A binder for this site on FliT, a flagellar protein from Bacillaceae, has to satisfy several kinds of chemistry at once. The target's helices mix hydrophobic side chains with charged and polar ones, and between them runs a proline-rich loop with exposed backbone. Every structure and outcome here is computed, and no binding has been measured.

The target sequence is: MNVIENLDKVTTHLLALLDGPLPAEESRDAFLEEIDKALQIRDSLLQRLAPPFSETEMSLGKKVALASQQVTPKLEGFHKQLKQEWAHVQQSKKTAKAYGQAYSSPTADGMYYDKRN

The starting design, a 74-residue minibinder that meets FliT with its second and third helices, is the first running best: MTEAEKLFEEVKAYRRLVRYKNARGGKQSEELEIRIERMKQYAQNKILLILFNAESEEEMKSFYKKFMELINAQ

In silico complex, binder last:
Amino acid sequence: MNVIENLDKVTTHLLALLDGPLPAEESRDAFLEEIDKALQIRDSLLQRLAPPFSETEMSLGKKVALASQQVTPKLEGFHKQLKQEWAHVQQSKKTAKAYGQAYSSPTADGMYYDKRN
Amino acid sequence: MTEAEKLFEEVKAYRRLVRYKNARGGKQSEELEIRIERMKQYAQNKILLILFNAESEEEMKSFYKKFMELINAQ
């Protein structure tokens, strides 16, 4: 099984999910879970991606990279729709928070700049 | 500024926002969580573009190693 082939499949799936309308309220939690799963699978595949690549892998990788440029604007559109729907439904907020919380480093400080630039 | 240098600035911005979220004890709005995820996806998608358009094997290996260290560091 090729890591880049799997990345292509999950990226295509993610774009299709983001391209469609939000489902009915009763299906929303499952829909959000599918998006989160696709994002997690992409993370895992990216961690396994390791050069050098063959000619075939380079060709497919370029295809995937171009397709991946669509993820950011589609995710923005998706988030705008969620923001509108959240004014009416508290359950979507709780579900997203339950899946999205991650603690990586407990620091007391707020925001600060990297001085290396 | 090279595309790689621009990407590293975006990764630094992503990491700053993650640290801000964590410093507040994990309590955050869904808007903040969504913004963090969007920044992460932007960075990951740019790395793919740069990686598969690298002009040399050395450039490809060096760039990918550096990026993975930054994105995985938490």

Which direction does predicted binding move with Phe52Tyr? Nowhere; it stays about flat, and the running best is unchanged. On binder helix 2, Phe52 nestles among target Ile4, Leu49, Phe53, Met58, Gly61 and Lys62. Tyrosine keeps these neighbours and adds target Ala65 as the pose shifts, so the hydroxyl seems tolerated without being useful.

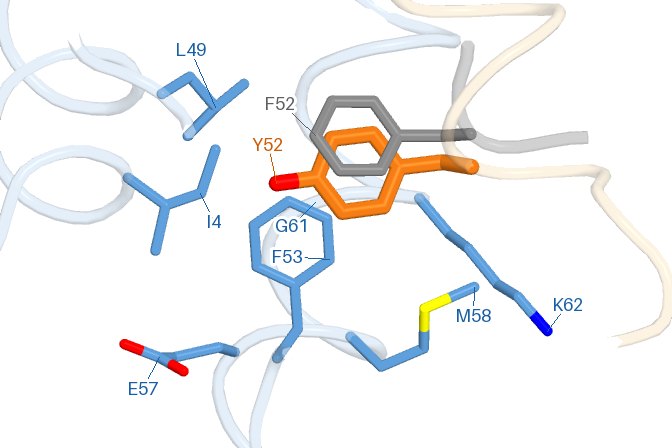
Phe52Tyr, with the old side chain gray, the new one orange and target residues, including Ile4, Phe53 and Met58, blue. Each close-up shows one of several predicted models, with close polar atoms joined by dashes; the text counts only contacts that most of the models share.

Should Arg19Met and Phe52Ile go into the affinity-maturation round? No; together they are predicted to undermine binding severely. Binder Arg19, on helix 1, has no lasting target contact, whereas Phe52 fills a largely hydrophobic pocket. The candidate yields no reliable bound arrangement. A shorter, branched isoleucine may fit the pocket poorly, though neither mutation is tested alone.

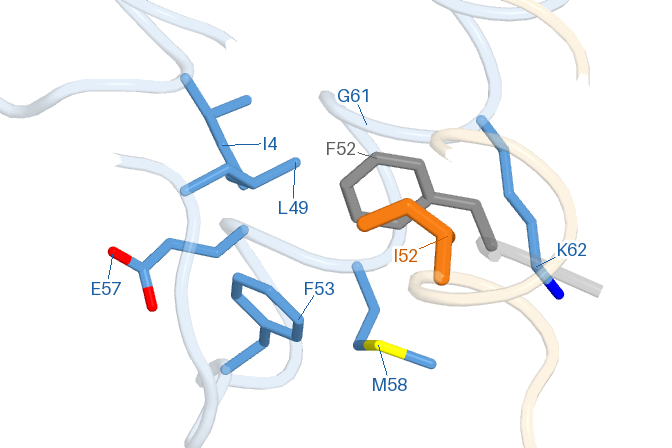
Phe52Ile beside target Ile4, Leu49, Phe53 and Met58.

Is a candidate with Arg38His, Gln44Tyr and Tyr64His expected to bind better or worse than the running best? Far better, and it becomes the new running best. On helix 2, His38 gives up arginine's salt bridge to target Glu76, but adds packing on target Leu75 and a hydrogen bond to target His79. Tyr44 replaces a hydrogen bond to target Asp43 with packing. On helix 3, His64 keeps the hydrogen bond to the backbone of target Leu49 and loses the one to Leu46. The pose shifts, and binder Gln41 gains hydrogen bonds to target Arg42 and Asp43. No single mutation can take the credit.

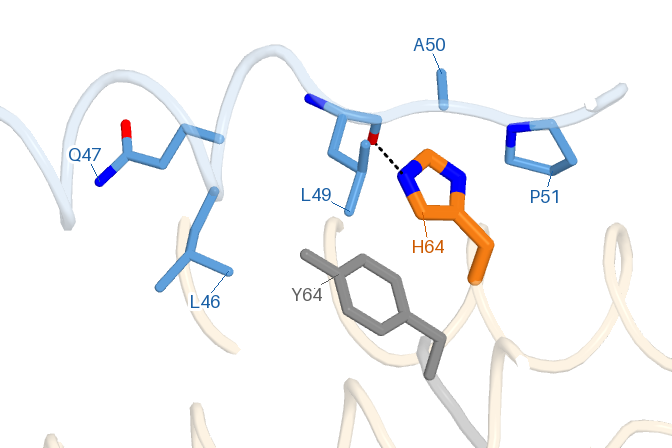
Tyr64His beside target Leu46, Gln47, Leu49, Ala50 and Pro51.

Rate Arg35Trp: helps, hurts, or neutral? It hurts predicted binding and is left out. Neither side chain at this helix 2 position stays in touch with the target. Elsewhere, binder Lys46 gains a hydrogen bond to target Gln69 and binder Lys61 leaves target Pro52, which does not clearly explain the decline.

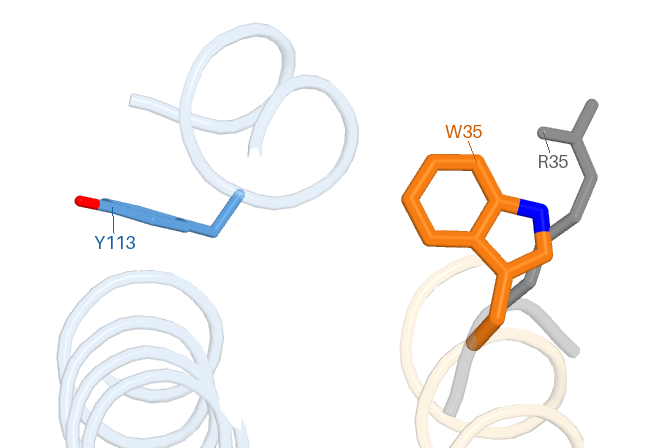
Arg35Trp with target Tyr113.

Which direction does modelled binding move with His64Glu? Sharply downward, so histidine stays. His64 hydrogen-bonds to the backbone of target Leu49 and rests against Ala50 and Pro51 in the same loop. Glutamate keeps only Pro51, and binder Leu48 and Lys61 also lose packing as the pose shifts. The loop probably prefers a ring that can donate a hydrogen bond, which histidine and tyrosine both offer.

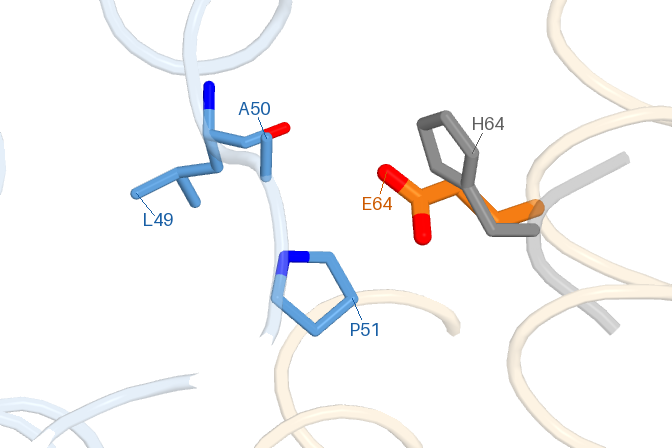
His64Glu beside target Leu49, Ala50 and Pro51, with the old binder laid onto the new pose.

Should Leu49Ser be carried forward? No; it is predicted to weaken binding. The binder's Leu49, on helix 2, lies against target Ala65 and Gln69. Serine hardly reaches either, and binder Asn45 loses its backbone hydrogen bond to that glutamine. A small polar side chain apparently leaves this surface poorly covered.

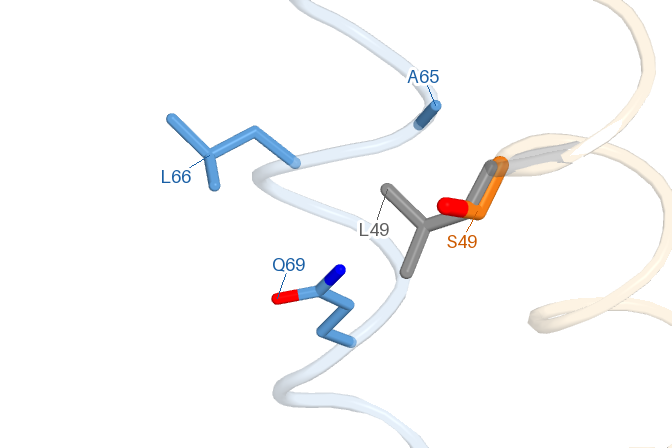
Binder Leu49Ser beside target Ala65, Leu66 and Gln69.

Would a candidate with Leu51Phe, Phe52Gln and Ile71Tyr be predicted to bind better or worse than the running best? Far worse, and none is kept. Beforehand, binder Leu51 touches target Phe53, Phe52 occupies its pocket, and Ile71 on helix 3 meets target Gln47. Afterward the binder cannot be placed with confidence. A polar amide in the pocket is a plausible cause, but the two bulkier replacements may contribute.

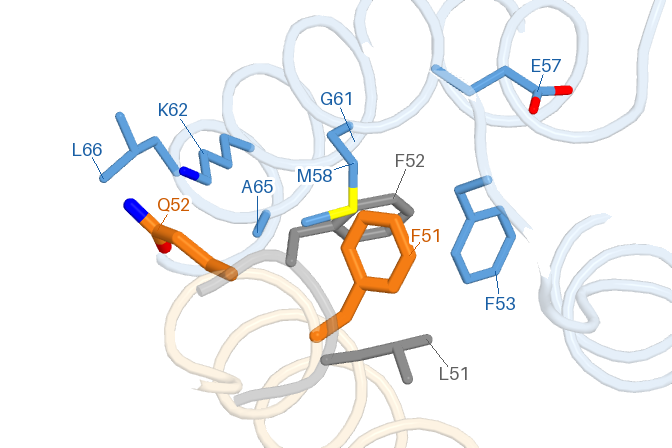
Phe52Gln and Leu51Phe beside target Phe53, Met58, Lys62 and Ala65.

Rate Gln28Val with His38Leu: helps, hurts, or neutral? The pair helps predicted binding and joins the running best. Binder position 28 sits in a loop, without a stable target contact before or after. Leu38 keeps the packing on target Leu75 and Glu76 but lets go of His79, while binder Gln41 loses its hydrogen bond to target Arg42. Nonpolar packing may suit position 38, although the gain could come from either mutation.

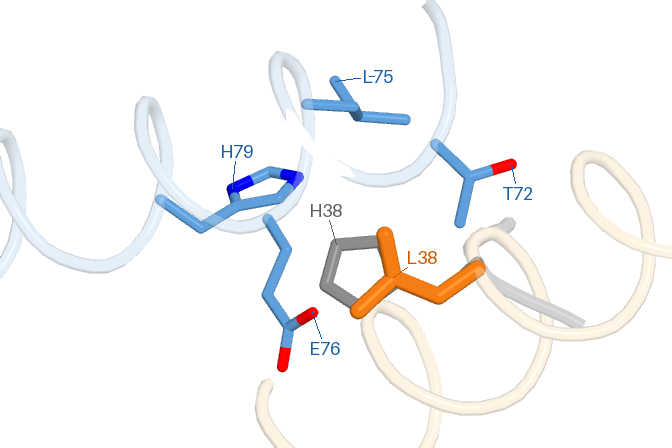
His38Leu beside target Thr72, Leu75, Glu76 and His79.

Which direction does computed binding move with Ser29Leu? Upward, giving a new running best. Neither residue at this binder loop position holds a target contact. The pose shifts, restoring the hydrogen bond from binder Gln41 to target Arg42 and removing the packing of binder Lys40 on target Asp43. The benefit may be indirect, and the contacts do not settle its cause.

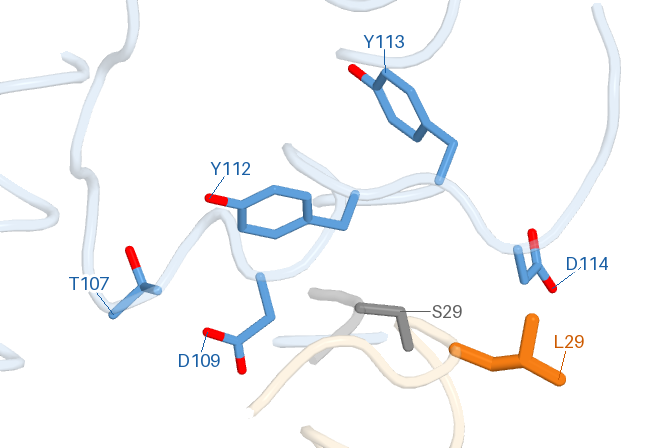
Ser29Leu with target Thr107, Asp109, Tyr112, Tyr113 and Asp114.

Should Asn45Asp go into the affinity-maturation round? It is optional; predicted binding is about the same, and the running best keeps asparagine. On helix 2, Asn45 hydrogen-bonds to target Arg42, Thr72 and the backbone of Ser68. Aspartate forms a salt bridge with Arg42 and still bonds to Thr72, but loses the Ser68 hydrogen bond, while binder Leu49 slips off target Gln69. Gains and losses seem to cancel.

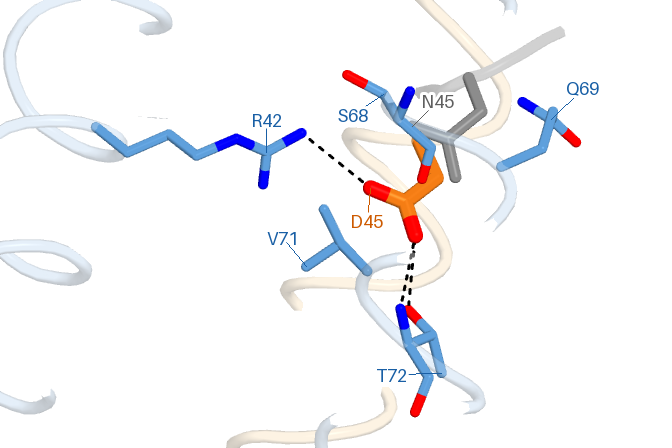
Asn45Asp beside target Arg42, Ser68, Gln69 and Thr72.

Is a candidate with Glu33Arg, Lys61Ala and Asn72Ser expected to bind better or worse than the running best? Much worse, so it is set aside. Position 33, on helix 2, has no persistent target partner in either form. On helix 3, Lys61 lies across target Pro51 and Pro52, while alanine only grazes Pro51. Ser72 loses asparagine's hydrogen bond to target Gln47, and binder Glu57 leaves target Pro52. Shorter side chains probably loosen helix 3's hold, though the effects cannot be separated.

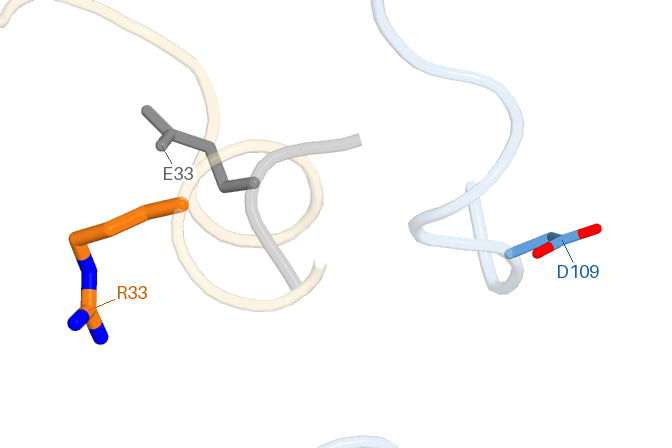
Glu33Arg with target Asp109.

Rate Glu57Pro: helps, hurts, or neutral? It hurts predicted binding badly, and glutamate stays. The binder's Glu57, early in helix 3, leans on target Pro52. With proline that contact disappears, as does the one between binder Lys61 and the same residue. Proline has less reach and constrains the backbone, either of which could disturb the fit against the target loop.

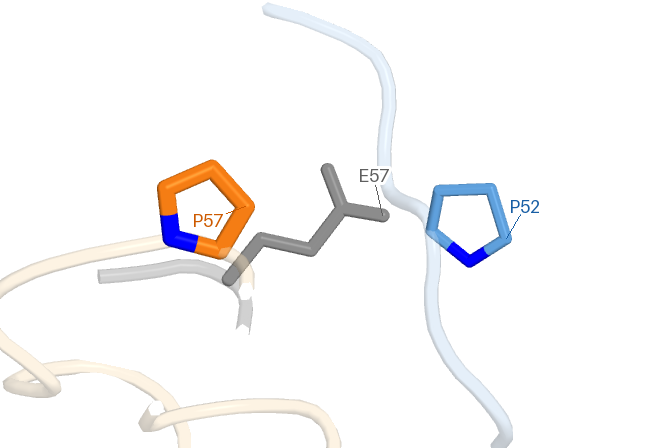
Binder Glu57Pro beside target Pro52.

Which direction does predicted binding move with Tyr44Trp, His64Leu and Asn72Tyr? Downward, and the running best stands. Trp44 still covers target Leu46 but lacks the hydrogen bond that Tyr44 now makes to target Gln47. Leu64 touches target Leu49 and Pro51 but cannot replace histidine's bond to the loop backbone. Tyr72 packs on target Gln47 and Asp43, moving its hydrogen bond from the first to the second. Lost hydrogen bonds may outweigh the new packing, but no mutation is isolated.

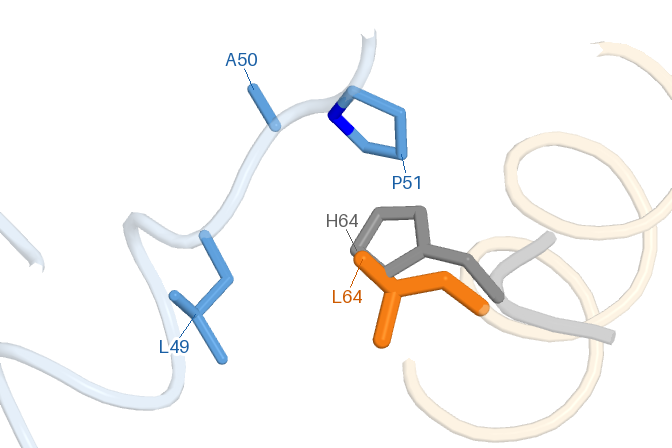
His64Leu beside target Leu49, Ala50 and Pro51.

Should Phe52Met be carried forward? It is optional; modelled binding seems unaffected, and phenylalanine remains. Methionine keeps target Phe53, Met58, Gly61 and Lys62 as neighbours but loses Ile4. In the shifted pose, binder Leu48 trades target Leu7 and Leu46 for Val64. A long, flexible hydrophobic side chain can apparently stand in for the ring.

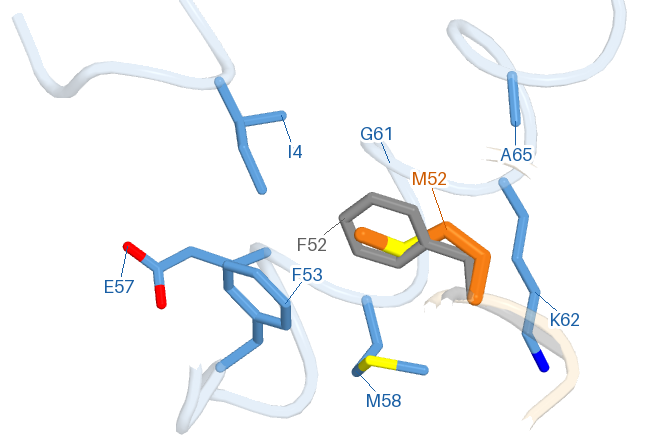
Phe52Met beside target Ile4, Phe53, Met58 and Lys62.

Would the Leu29Arg candidate be predicted to bind better or worse than the running best? Far worse, so leucine is retained. The pose shifts, but neither side chain settles against the target, leaving the drop unexplained by contacts. Since leucine also outranks serine, this binder loop position may prefer a hydrophobic residue.

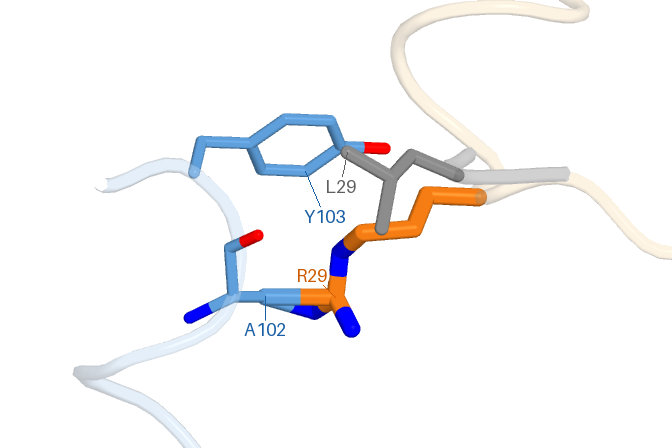
Leu29Arg with target Ala102 and Tyr103, the old binder laid onto the new pose.

Rate Lys61Glu with Met68Arg: helps, hurts, or neutral? The pair hurts predicted binding greatly and is dropped. Glu61 keeps target Pro51 but loses Pro52. Farther along helix 3, Arg68 exchanges methionine's packing on target Gln47 for a hydrogen bond to its backbone. Binder Glu57 also leaves target Pro52, and binder Asn72 loses its bond to target Gln47. Either charge change could be unsettling this helix.

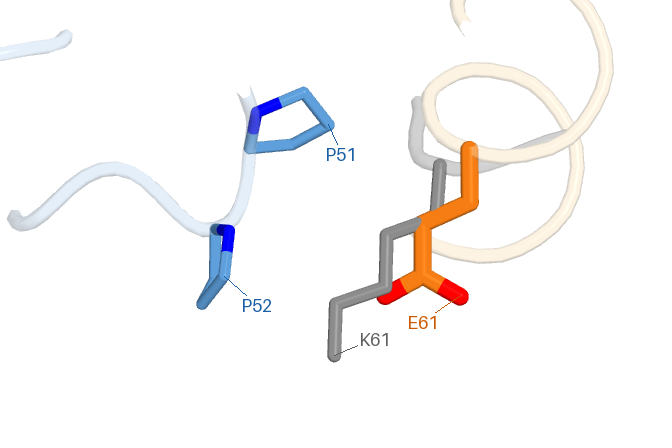
Lys61Glu beside target Pro51 and Pro52.

The overall best is the candidate that adds Ser29Leu to Gln28Val, Arg38Leu (by way of histidine), Gln44Tyr and Tyr64His. It is predicted to bind far better than the start, and its interface is modelled with confidence.

Its sequence is: MTEAEKLFEEVKAYRRLVRYKNARGGKVLEELEIRIELMKQYAYNKILLILFNAESEEEMKSFHKKFMELINAQ

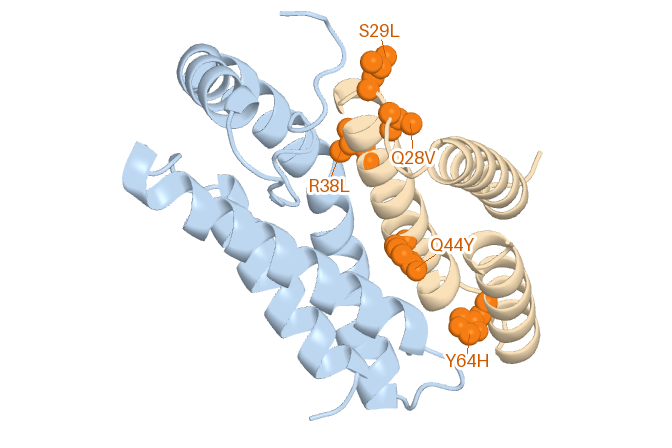
The final complex, with the target pale blue, the binder pale orange and side chains that differ from the start as orange spheres.

Against FliT, the predictions favor a hydrophobic centre on binder helix 2. Position 52 takes phenylalanine, tyrosine or methionine in the pocket around target Phe53 and Met58, supported by binder leucines at 48 and 49. Beside them, binder Gln41 and either asparagine or aspartate at 45 provide polar partners for target Arg42. Binder Leu38 and Tyr44 extend the packing, though each is tested only alongside other mutations.

On helix 3, the predictions favor a hydrogen-bonding ring such as histidine at 64, facing the backbone of target Leu49. They also favor keeping the long side chains of binder Glu57 and Lys61 against the target's loop prolines, and binder Met68 and Asn72 on target Gln47. In the binder's own loop, leucine is preferred at 29 despite having no steady contact.

The single mutations to avoid are Leu29Arg, Arg35Trp, Leu49Ser, Glu57Pro and His64Glu. Isoleucine or glutamine at 52, alanine or glutamate at 61, and leucine at 64 are also suspect, although that evidence comes only from candidates with several mutations.